Interviewer: A valine juts from a loop just past a helix in our target, lactoylglutathione lyase from Actinomycetes. A 92-residue minibinder lies across both loop and helix.

The target sequence: MRMLHLGLRVTDLERSLAFYTALGYIEIGGVPDTDFGSLTMLRLPDDPFVSLELVHDPARPVEDTGAVNHLVVQVDDLDAAIADLAVKGVVAEPPADLGSGLRTSWLTDPDGYRIELVQWPPGHPAGMTEADFV

The starting binder: RRDTYTREELEEALREEIEADAADPDADADDDDDAELTNEILKEIVVIVYRNPEVPAEFLEWYAEIFERHEDPRVRRVARRLRRMLERLERQ

The predicted pose of the binder on its target:
Amino acid sequence: MRMLHLGLRVTDLERSLAFYTALGYIEIGGVPDTDFGSLTMLRLPDDPFVSLELVHDPARPVEDTGAVNHLVVQVDDLDAAIADLAVKGVVAEPPADLGSGLRTSWLTDPDGYRIELVQWPPGHPAGMTEADFV
Amino acid sequence: RRDTYTREELEEALREEIEADAADPDADADDDDDAELTNEILKEIVVIVYRNPEVPAEFLEWYAEIFERHEDPRVRRVARRLRRMLERLERQ
């Protein structure tokens, strides 16, 4: 089995697309009419597959984001990422330095979904592995 | 000097900075879009940093430090404007 993507319900598709494309997501395609609403498929440049699906139904706006606590996106250089996002109109929260080169910041999407930007220490893989839990 | 600022103090400093930048004759910004973009970034910083009734001064300093090292002159302009806002707030 392999994890593919997460589907997020969004209230305003155009506003969410503007946010996620500013974050670096690429719109791959969509499915215009399903039982869930319209589907819009996104990936980051280095994702081998679609990684994020925006689900929009005008009859079902987002009312509660508590079931999805947050998403995580890796960045190579957090300061550069924060500054680049600011040029695109996306302002991140002040970074937290957690020691040894581990640094994090937060974004909030238009519906209130929280996104953590993570800069791993030098030499760390792009994400967590079993090695992080010994 | 000060550890925190209120939202009202930040909004007033922001208003003064937007007015001062618009009146700057050396602003060789042939591009009203750059001025509008940097105004919007400053407005968002005031909103986002303000998760509590009082905003820690260190958060504004972090934005200024991050932005002033950037290669894009528009980002560096935001840093200079943040520094001017901090100077106004410190004189109060």
């Amino acid at each position: 089995m392999r994890m593919l993507h997460l589907g997020l319900r969004v209230t305003d598709l155009e506003r969410s697309l503007a946010f996620y494309t500013a974050l670096g997501y690429i719109e791959i395609g969509g499915v215009p009419d399903t039982d869930f609403g319209s589907l819009t498929m996104l990936r980051l440049p280095d994702d081998p597959f679609v990684s994020l699906e925006l689900v929009h139904d005008p009859a079902r706006p987002v009312e509660d984001t508590g079931a999805v606590n947050h998403l995580v996106v890796q960045v190579d250089d957090l300061d550069a990422a924060i500054a680049d996002l600011a040029v695109k109109g996306v302002v991140a929260e002040p970074p937290a330095d957690l020691g040894s080169g581990l640094r994090t910041s937060w974004l909030t999407d238009p519906d209130g979904y929280r996104i953590e930007l993570v800069q791993w220490p030098p030499g760390h893989p792009a994400g967590m592995t079993e090695a992080d839990f010994v | 000097r000060r550890d925190t600022y209120t939202r009202e103090e930040l909004e007033e400093a922001l208003r003064e900075e937007i007015e001062a930048d618009a009146a700057d004759p050396d602003a060789d910004a042939d591009d009203d879009d750059d001025a509008e973009l940097t105004n919007e970034i400053l407005k968002e910083i005031v909103v986002i940093v303000y998760r509590n009734p009082e905003v820690p001064a260190e958060f504004l300093e972090w934005y200024a430090e991050i932005f002033e090292r950037h290669e894009d002159p528009r980002v560096r302009r935001v840093a200079r404007r943040l520094r001017r806002m901090l100077e106004r707030l410190e004189r109060q």

How do we judge edits to this binder?

Designer: Each design is compared with the baseline, the best one so far. All structures and outcomes here are computed, and none reflects a measured affinity. Your valine is the target's Val91. The site runs mainly from Asp79 to Pro95 of the target, with Ile82, Ala83, Ala86 and Val87 forming a nonpolar face on the helix.

Interviewer: What happens with valine in place of Phe67, on the binder's third helix?

Designer: It is strongly disfavored by the calculation. The phenylalanine covers the target's Ile82, Ala83 and Ala86, and with valine no reliable binding arrangement emerges. In this starting context, the ring may be needed to reach that face.

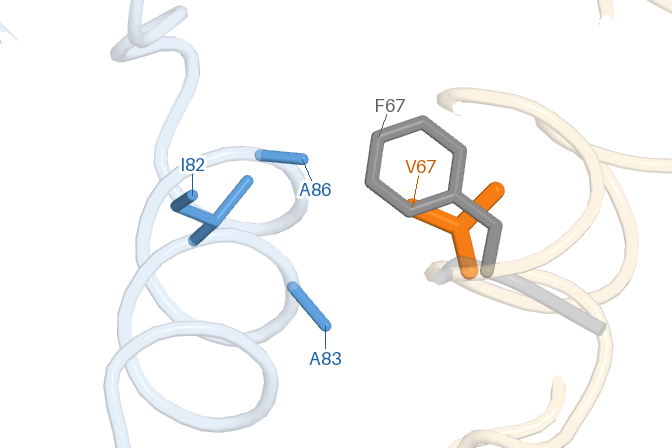
Valine (orange) in place of Phe67 (gray), with the target's Ile82, Ala83 and Ala86 in blue. Only one of the repeated predictions is pictured each time, with dashes for its possible hydrogen bonds; some don't hold up in repeat predictions, and the text doesn't count them.

Interviewer: And tyrosine in place of Leu37, on the second helix?

Designer: The calculation is indifferent, so leucine stays. Both residues rest against the target's Val87. Tyrosine adds hydrogen bonds to the backbone of target Ala86 and Val87, but binder Ile41 leaves Ala86 and binder Arg69 loses its salt bridge to target Asp79. The gains and losses may cancel.

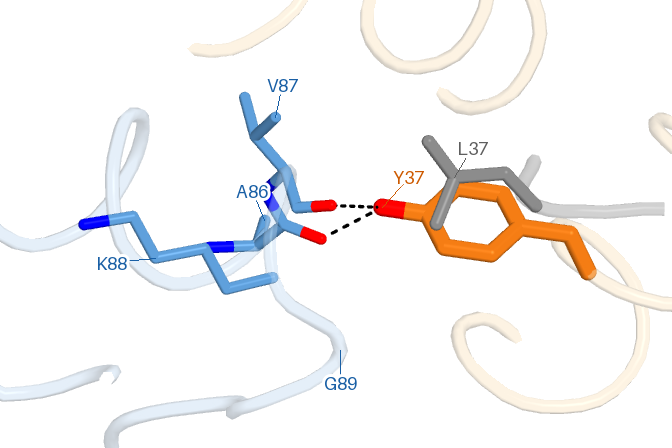
Tyrosine in place of Leu37, beside the target's Ala86 and Val87.

Interviewer: What about valine in place of Ile48 together with leucine in place of Phe67?

Designer: The pair is disfavored. Ile48 lies against the target's Val91 and Glu93, and Phe67 against its helix. With both shortened, the binder cannot be placed with confidence, and this design alone cannot apportion the blame.

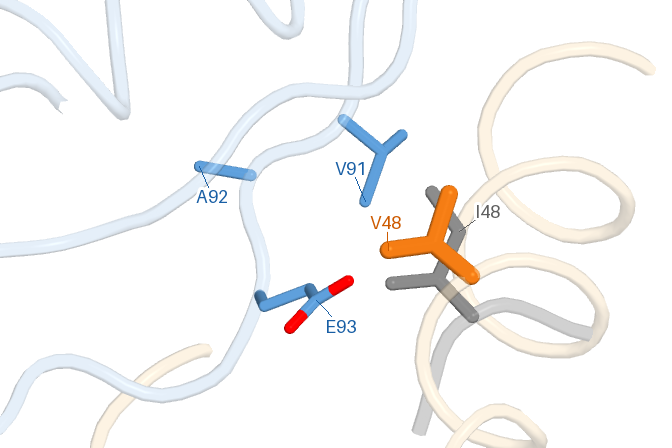
Valine in place of Ile48, near the target's Val91, Ala92 and Glu93.

Interviewer: Then leucine in place of Phe67 by itself?

Designer: That is also disfavored, again without a dependable model of the complex. So this edit can do harm without the other. Leucine is nonpolar, but here it seems an incomplete substitute for the ring over the target's Ile82, Ala83 and Ala86.

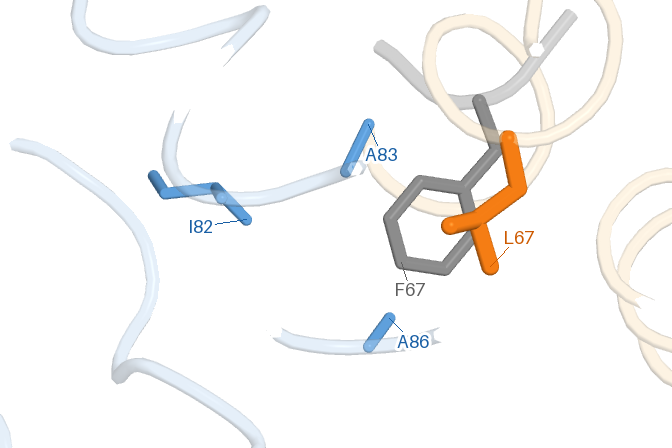
Leucine in place of Phe67, with the target's Ile82, Ala83 and Ala86.

Interviewer: How does histidine in place of Tyr63 fare, on the third helix?

Designer: The calculation disfavors it. Tyrosine sits against the target's Val91 and Pro94 and hydrogen bonds to the backbone of Ala92. Histidine leaves the binder's placement uncertain, perhaps because its smaller, more polar ring fits that loop less well.

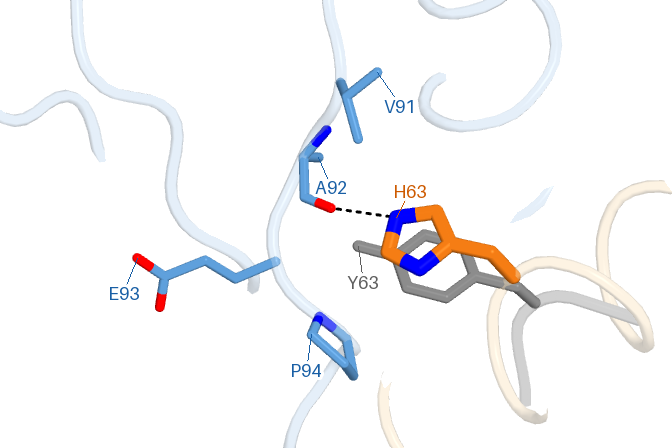
Histidine in place of Tyr63, by the target loop from Val91 to Pro94.

Interviewer: And valine in place of Tyr63?

Designer: That design is strongly disfavored, and the start remains the baseline. There is no trustworthy complex to inspect, but valine has neither tyrosine's reach toward the target loop nor its hydroxyl. Being nonpolar is apparently not enough here.

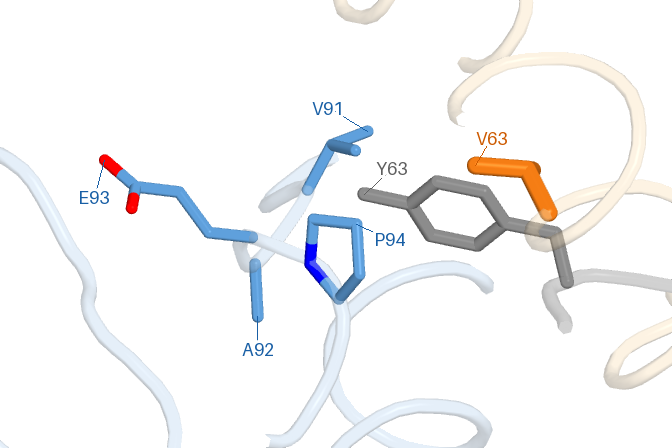
Valine in place of Tyr63, with the target's Val91, Ala92 and Pro94.

Interviewer: On the fourth helix, what does leucine in place of Val75 do?

Designer: It is favored by the calculation and joins the baseline. Valine touches only the target's Val87, whereas leucine also reaches Ala83 and Ala86. Alanines leave room for a neighbor's side chain, and the longer leucine probably fills it, outweighing the lost salt bridge between binder Arg69 and target Asp79.

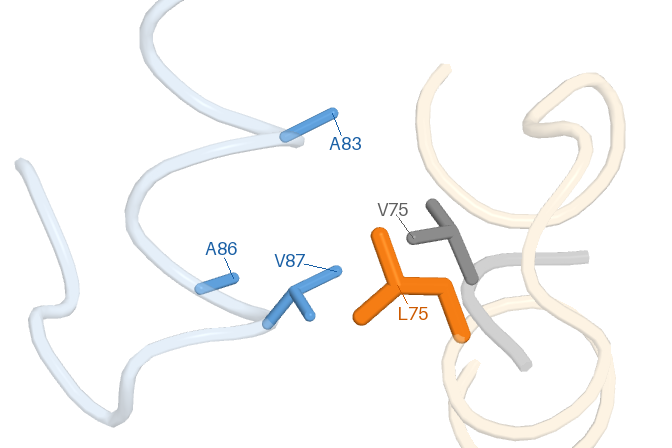
Leucine in place of Val75, with the target's Ala83, Ala86 and Val87.

Interviewer: What about isoleucine in place of His70, in the loop after the third helix?

Designer: The edit is disfavored. Isoleucine keeps histidine's contact with the target's Ala83 but cannot make its hydrogen bond to Asp84. Binder Phe67 also slips off Ala83. This acidic edge of the site seems to prefer a polar partner.

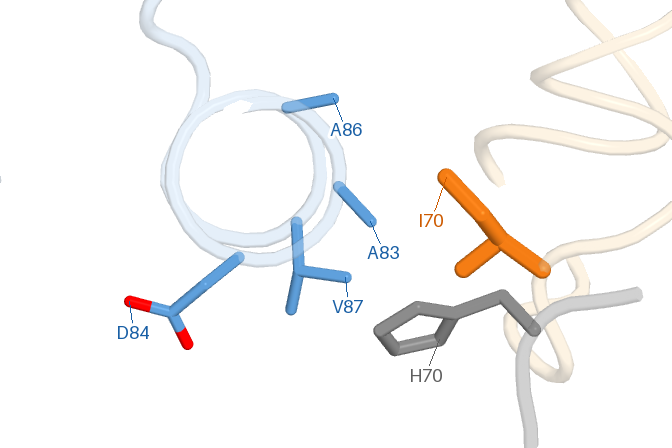
Isoleucine in place of His70, near the target's Ala83 and Asp84.

Interviewer: And tyrosine in place of Trp62, on the third helix?

Designer: The calculation favors it, so it is carried forward. In the baseline, tryptophan meets the target's Ile82, Pro94 and Pro95. Tyrosine keeps those contacts while also touching target Asp79 and hydrogen bonding to it. A ring tipped with a hydroxyl plausibly suits a spot where nonpolar surface borders a carboxylate.

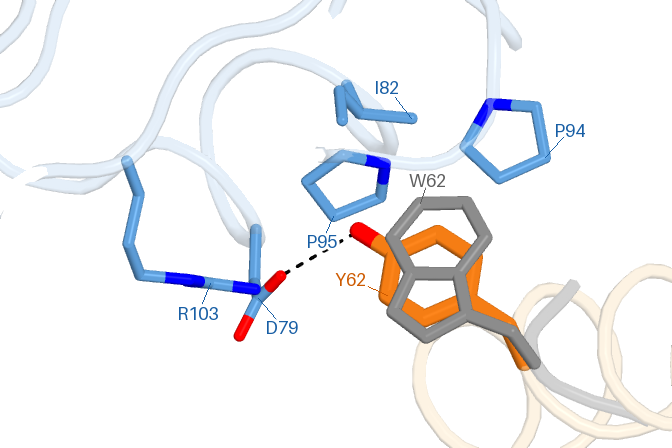
Tyrosine in place of Trp62, among the target's Asp79, Ile82, Pro94 and Pro95.

Interviewer: What comes of arginine in place of Val55, in a binder loop?

Designer: It is favored and enters the baseline. Neither residue has a lasting contact with the target. Elsewhere, binder Glu44 gains a hydrogen bond to the backbone of target Val91, and binder Ile66 reaches target Ala83. The effect may be indirect, though the contacts do not show how.

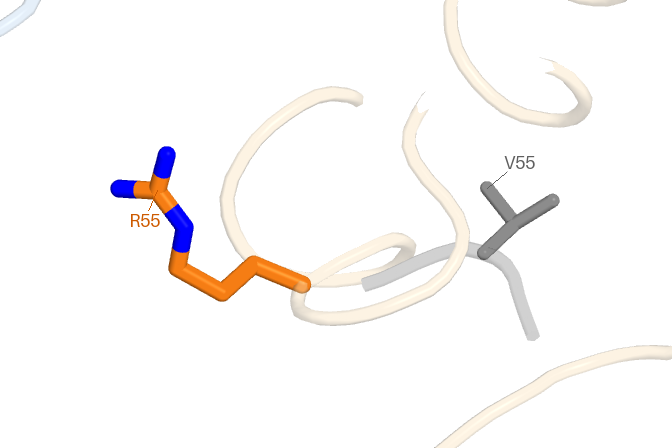
Arginine in place of Val55, with the old binder laid onto the new pose and no target residue close enough to draw.

Interviewer: How about tryptophan in place of Leu75?

Designer: The calculation strongly disfavors it. Leucine fits against the target's Ala83, Ala86 and Val87, while tryptophan yields no convincing arrangement. Its double ring is probably too bulky for that space.

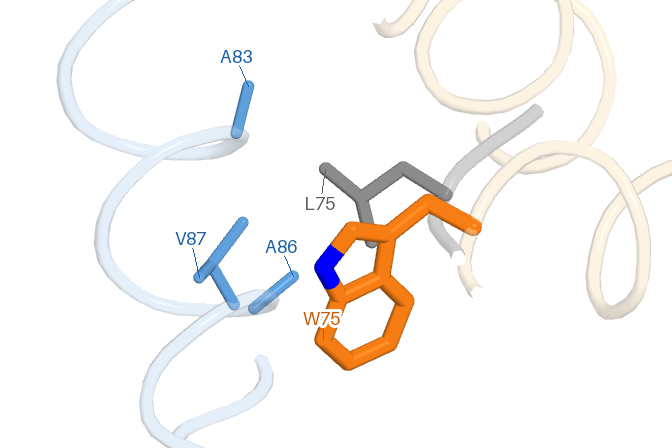
Tryptophan in place of Leu75, with the target's Ala83, Ala86 and Val87.

Interviewer: And asparagine in place of Tyr63?

Designer: It is disfavored by a wide margin. Tyrosine's contacts with the target's Val91, Ala92 and Pro94 disappear, and asparagine merely grazes Ile82. Binder Phe59 picks up target Glu93, but binder Tyr62 loses Pro94 and binder Ile66 loses target Ala83. Taken with histidine and valine, this suggests that the position needs a large aromatic side chain.

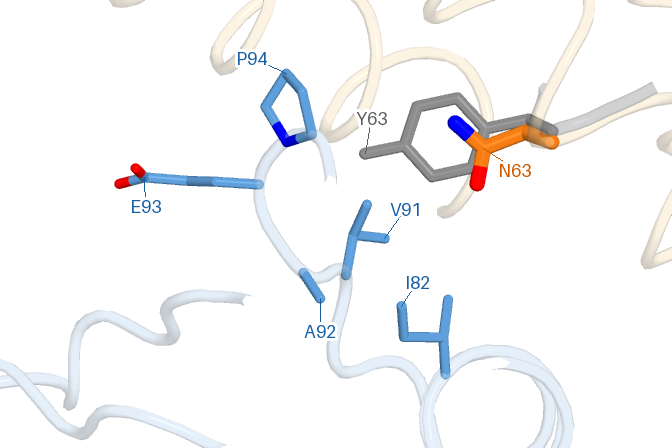
Asparagine in place of Tyr63, with the target's Ile82, Val91, Ala92 and Pro94.

Interviewer: What does serine in place of Thr38 do, on the second helix?

Designer: It is neither favored nor disfavored, and the baseline keeps threonine. Neither side chain steadily engages the target. Binder Ile66 loses its contact with target Ala83, at no evident cost.

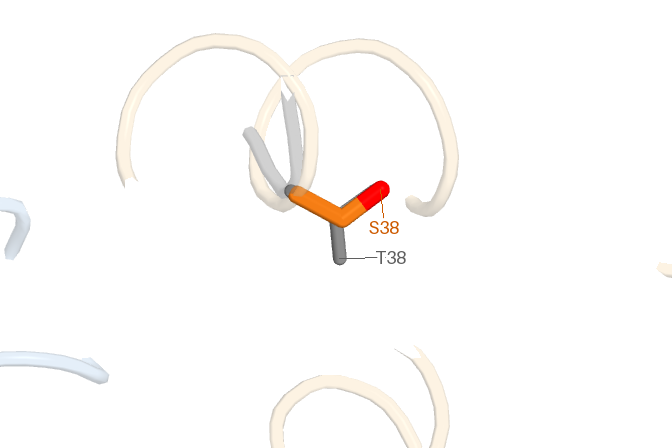
Serine in place of Thr38, with no target residue near enough to show.

Interviewer: And leucine in place of Met85, on the binder's fourth helix?

Designer: The calculation rates it about level, so methionine stays. This exchanges nonpolar residues that make no regular contact with the target. Again, binder Ile66 lets go of target Ala83.

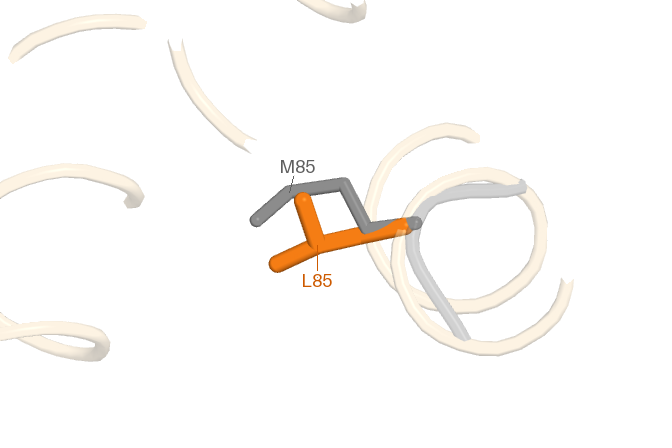
Leucine in place of the binder's Met85, with no target residue within drawing range.

Interviewer: What about phenylalanine in place of Leu75?

Designer: That is strongly disfavored. Leucine's fit over the target's Ala83, Ala86 and Val87 gives way to an uncertain placement of the binder. I infer a narrow size window, with valine short of the mark and the aromatic rings too large or rigid.

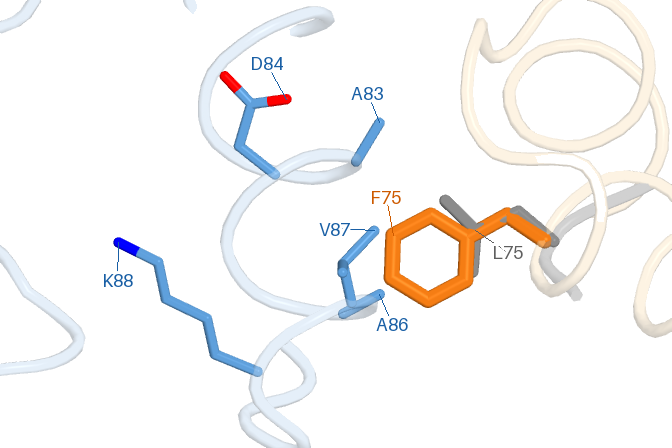
Phenylalanine in place of Leu75, laid onto the earlier design's pose beside the target's Ala83, Ala86 and Val87.

Interviewer: How does phenylalanine in place of Ile41 fare, on the second helix?

Designer: It is heavily disfavored by the calculation. In this baseline, isoleucine leans on the target's Val91, whereas phenylalanine meets Ala86 instead. Binder Glu44 loses its hydrogen bond to the Val91 backbone, and binder Ile66 leaves target Ala83. The larger ring may disturb how this helix meets the loop.

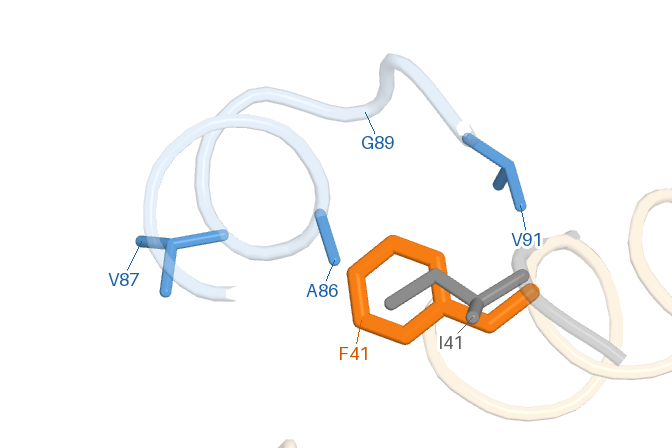
Phenylalanine in place of Ile41, near the target's Ala86 and Val91.

Interviewer: And aspartate in place of Ile48, further along that helix?

Designer: The calculation strongly disfavors this design too. Isoleucine contacts the target's Val91 and Glu93. Aspartate gives up Val91 and brings its negative charge close to that of Glu93, while binder Ile66 loses target Ala83. Repulsion and lost nonpolar contact probably both contribute.

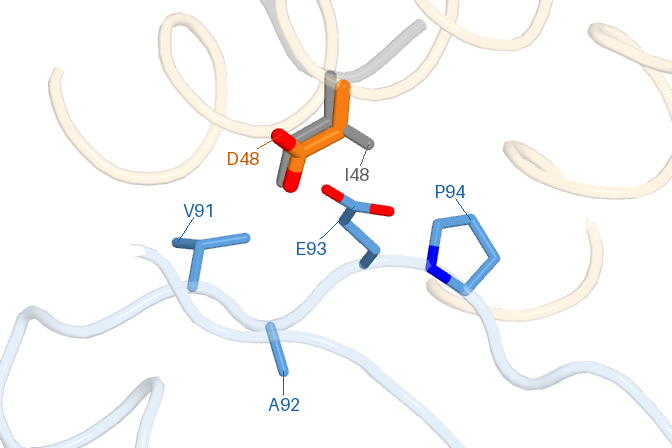
Aspartate in place of Ile48, beside the target's Val91 and Glu93.

Interviewer: What happens with serine in place of Thr38 together with valine in place of Phe67?

Designer: The pair is favored, and both edits enter the baseline. Serine, like threonine, has no steady target contact, and valine only brushes the target's Ala83 and Ala86, which phenylalanine covers. The interface shifts around them: binder Ile41, Asn52 and Phe59 gain contacts with target Ala86, Pro94 and Glu93, respectively. Binder Tyr62 and Tyr63 both leave Pro94, and Tyr63 loses its hydrogen bond to target Ala92.

Alone, the serine edit is neutral, and the valine edit is strongly disfavored in the starting binder. Perhaps Leu75, now on the target helix, makes the ring dispensable. But no design isolates valine on this baseline, so the credit belongs to the pair.

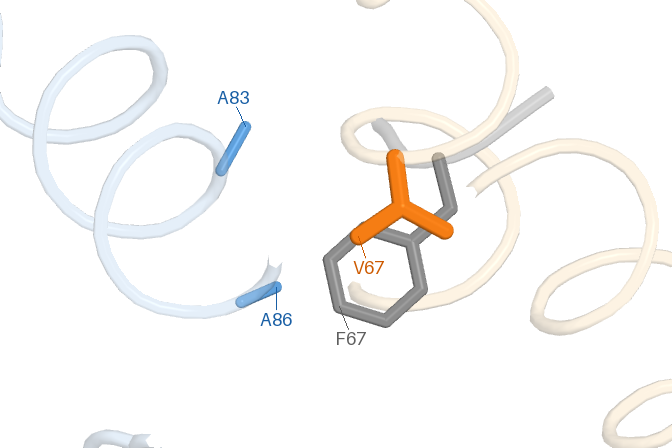
Valine in place of Phe67, with the target's Ala83 and Ala86.

Interviewer: And asparagine in place of Tyr62 along with asparagine in place of His70?

Designer: That combination is disfavored, so neither is kept. Asn62 loses tyrosine's hydrogen bond to the target's Asp79 and its contacts with Asp79, Ile82 and Pro95. Asn70 still touches target Ala83 and hydrogen bonds to Asp84, but lacks histidine's packing against Asp84 and Val87.

Elsewhere, binder Leu37 and Leu75 gain contacts on the target helix, while binder Asn52 and Phe59 lose contacts on the target loop. The loss at position 62 looks more serious, but the edits' effects cannot be separated.

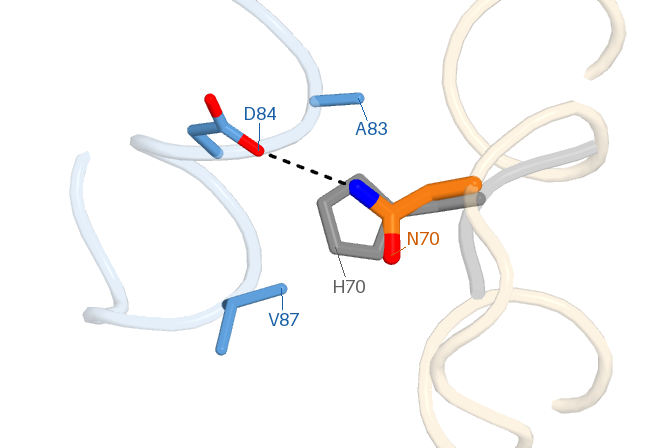
Asparagine in place of His70, with the target's Ala83, Asp84 and Val87.

Interviewer: Which design is best overall?

Designer: The one with serine in place of Thr38, arginine in place of Val55, tyrosine in place of Trp62, valine in place of Phe67 and leucine in place of Val75. The calculation strongly favors it over the start, and its interface is predicted with confidence.

Its sequence: RRDTYTREELEEALREEIEADAADPDADADDDDDAELSNEILKEIVVIVYRNPERPAEFLEYYAEIVERHEDPRLRRVARRLRRMLERLERQ

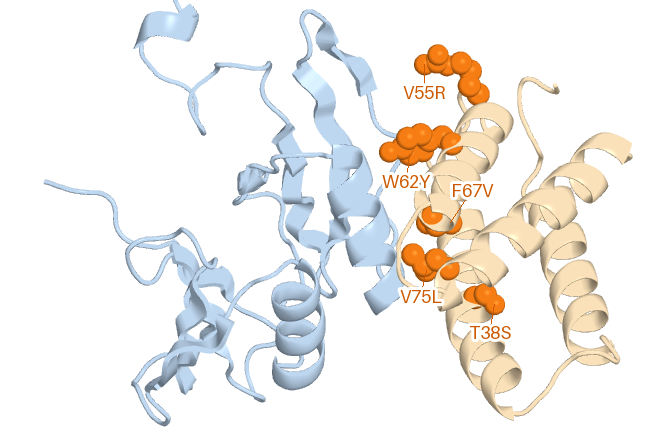
The whole final complex, with the target in pale blue, the binder in pale orange and side chains that differ from the start as orange spheres.

Interviewer: So what does this target want from a binder?

Designer: The predictions favor nonpolar cover for the target's Val91, supplied by binder Ile41, Ile45, Ile48 and Tyr63, with Glu44 alongside. Binder Phe59 covers the loop's prolines, and binder Ile66 meets target Asp79 and Ile82. At the acidic edges, the predictions favor side chains that both pack and hydrogen bond: binder Tyr62 for target Asp79, and binder His70 for target Asp84. Against target Ala86 and Val87, they prefer a medium-sized leucine at binder position 75.

On the binder, they disfavor bulky rings at 41 and 75, smaller replacements for Tyr63, a purely nonpolar residue at 70, and a negative charge at 48, next to the target's Glu93. Position 67 depends on context: the predictions favor phenylalanine in the starting binder, yet accept valine alongside the other retained edits.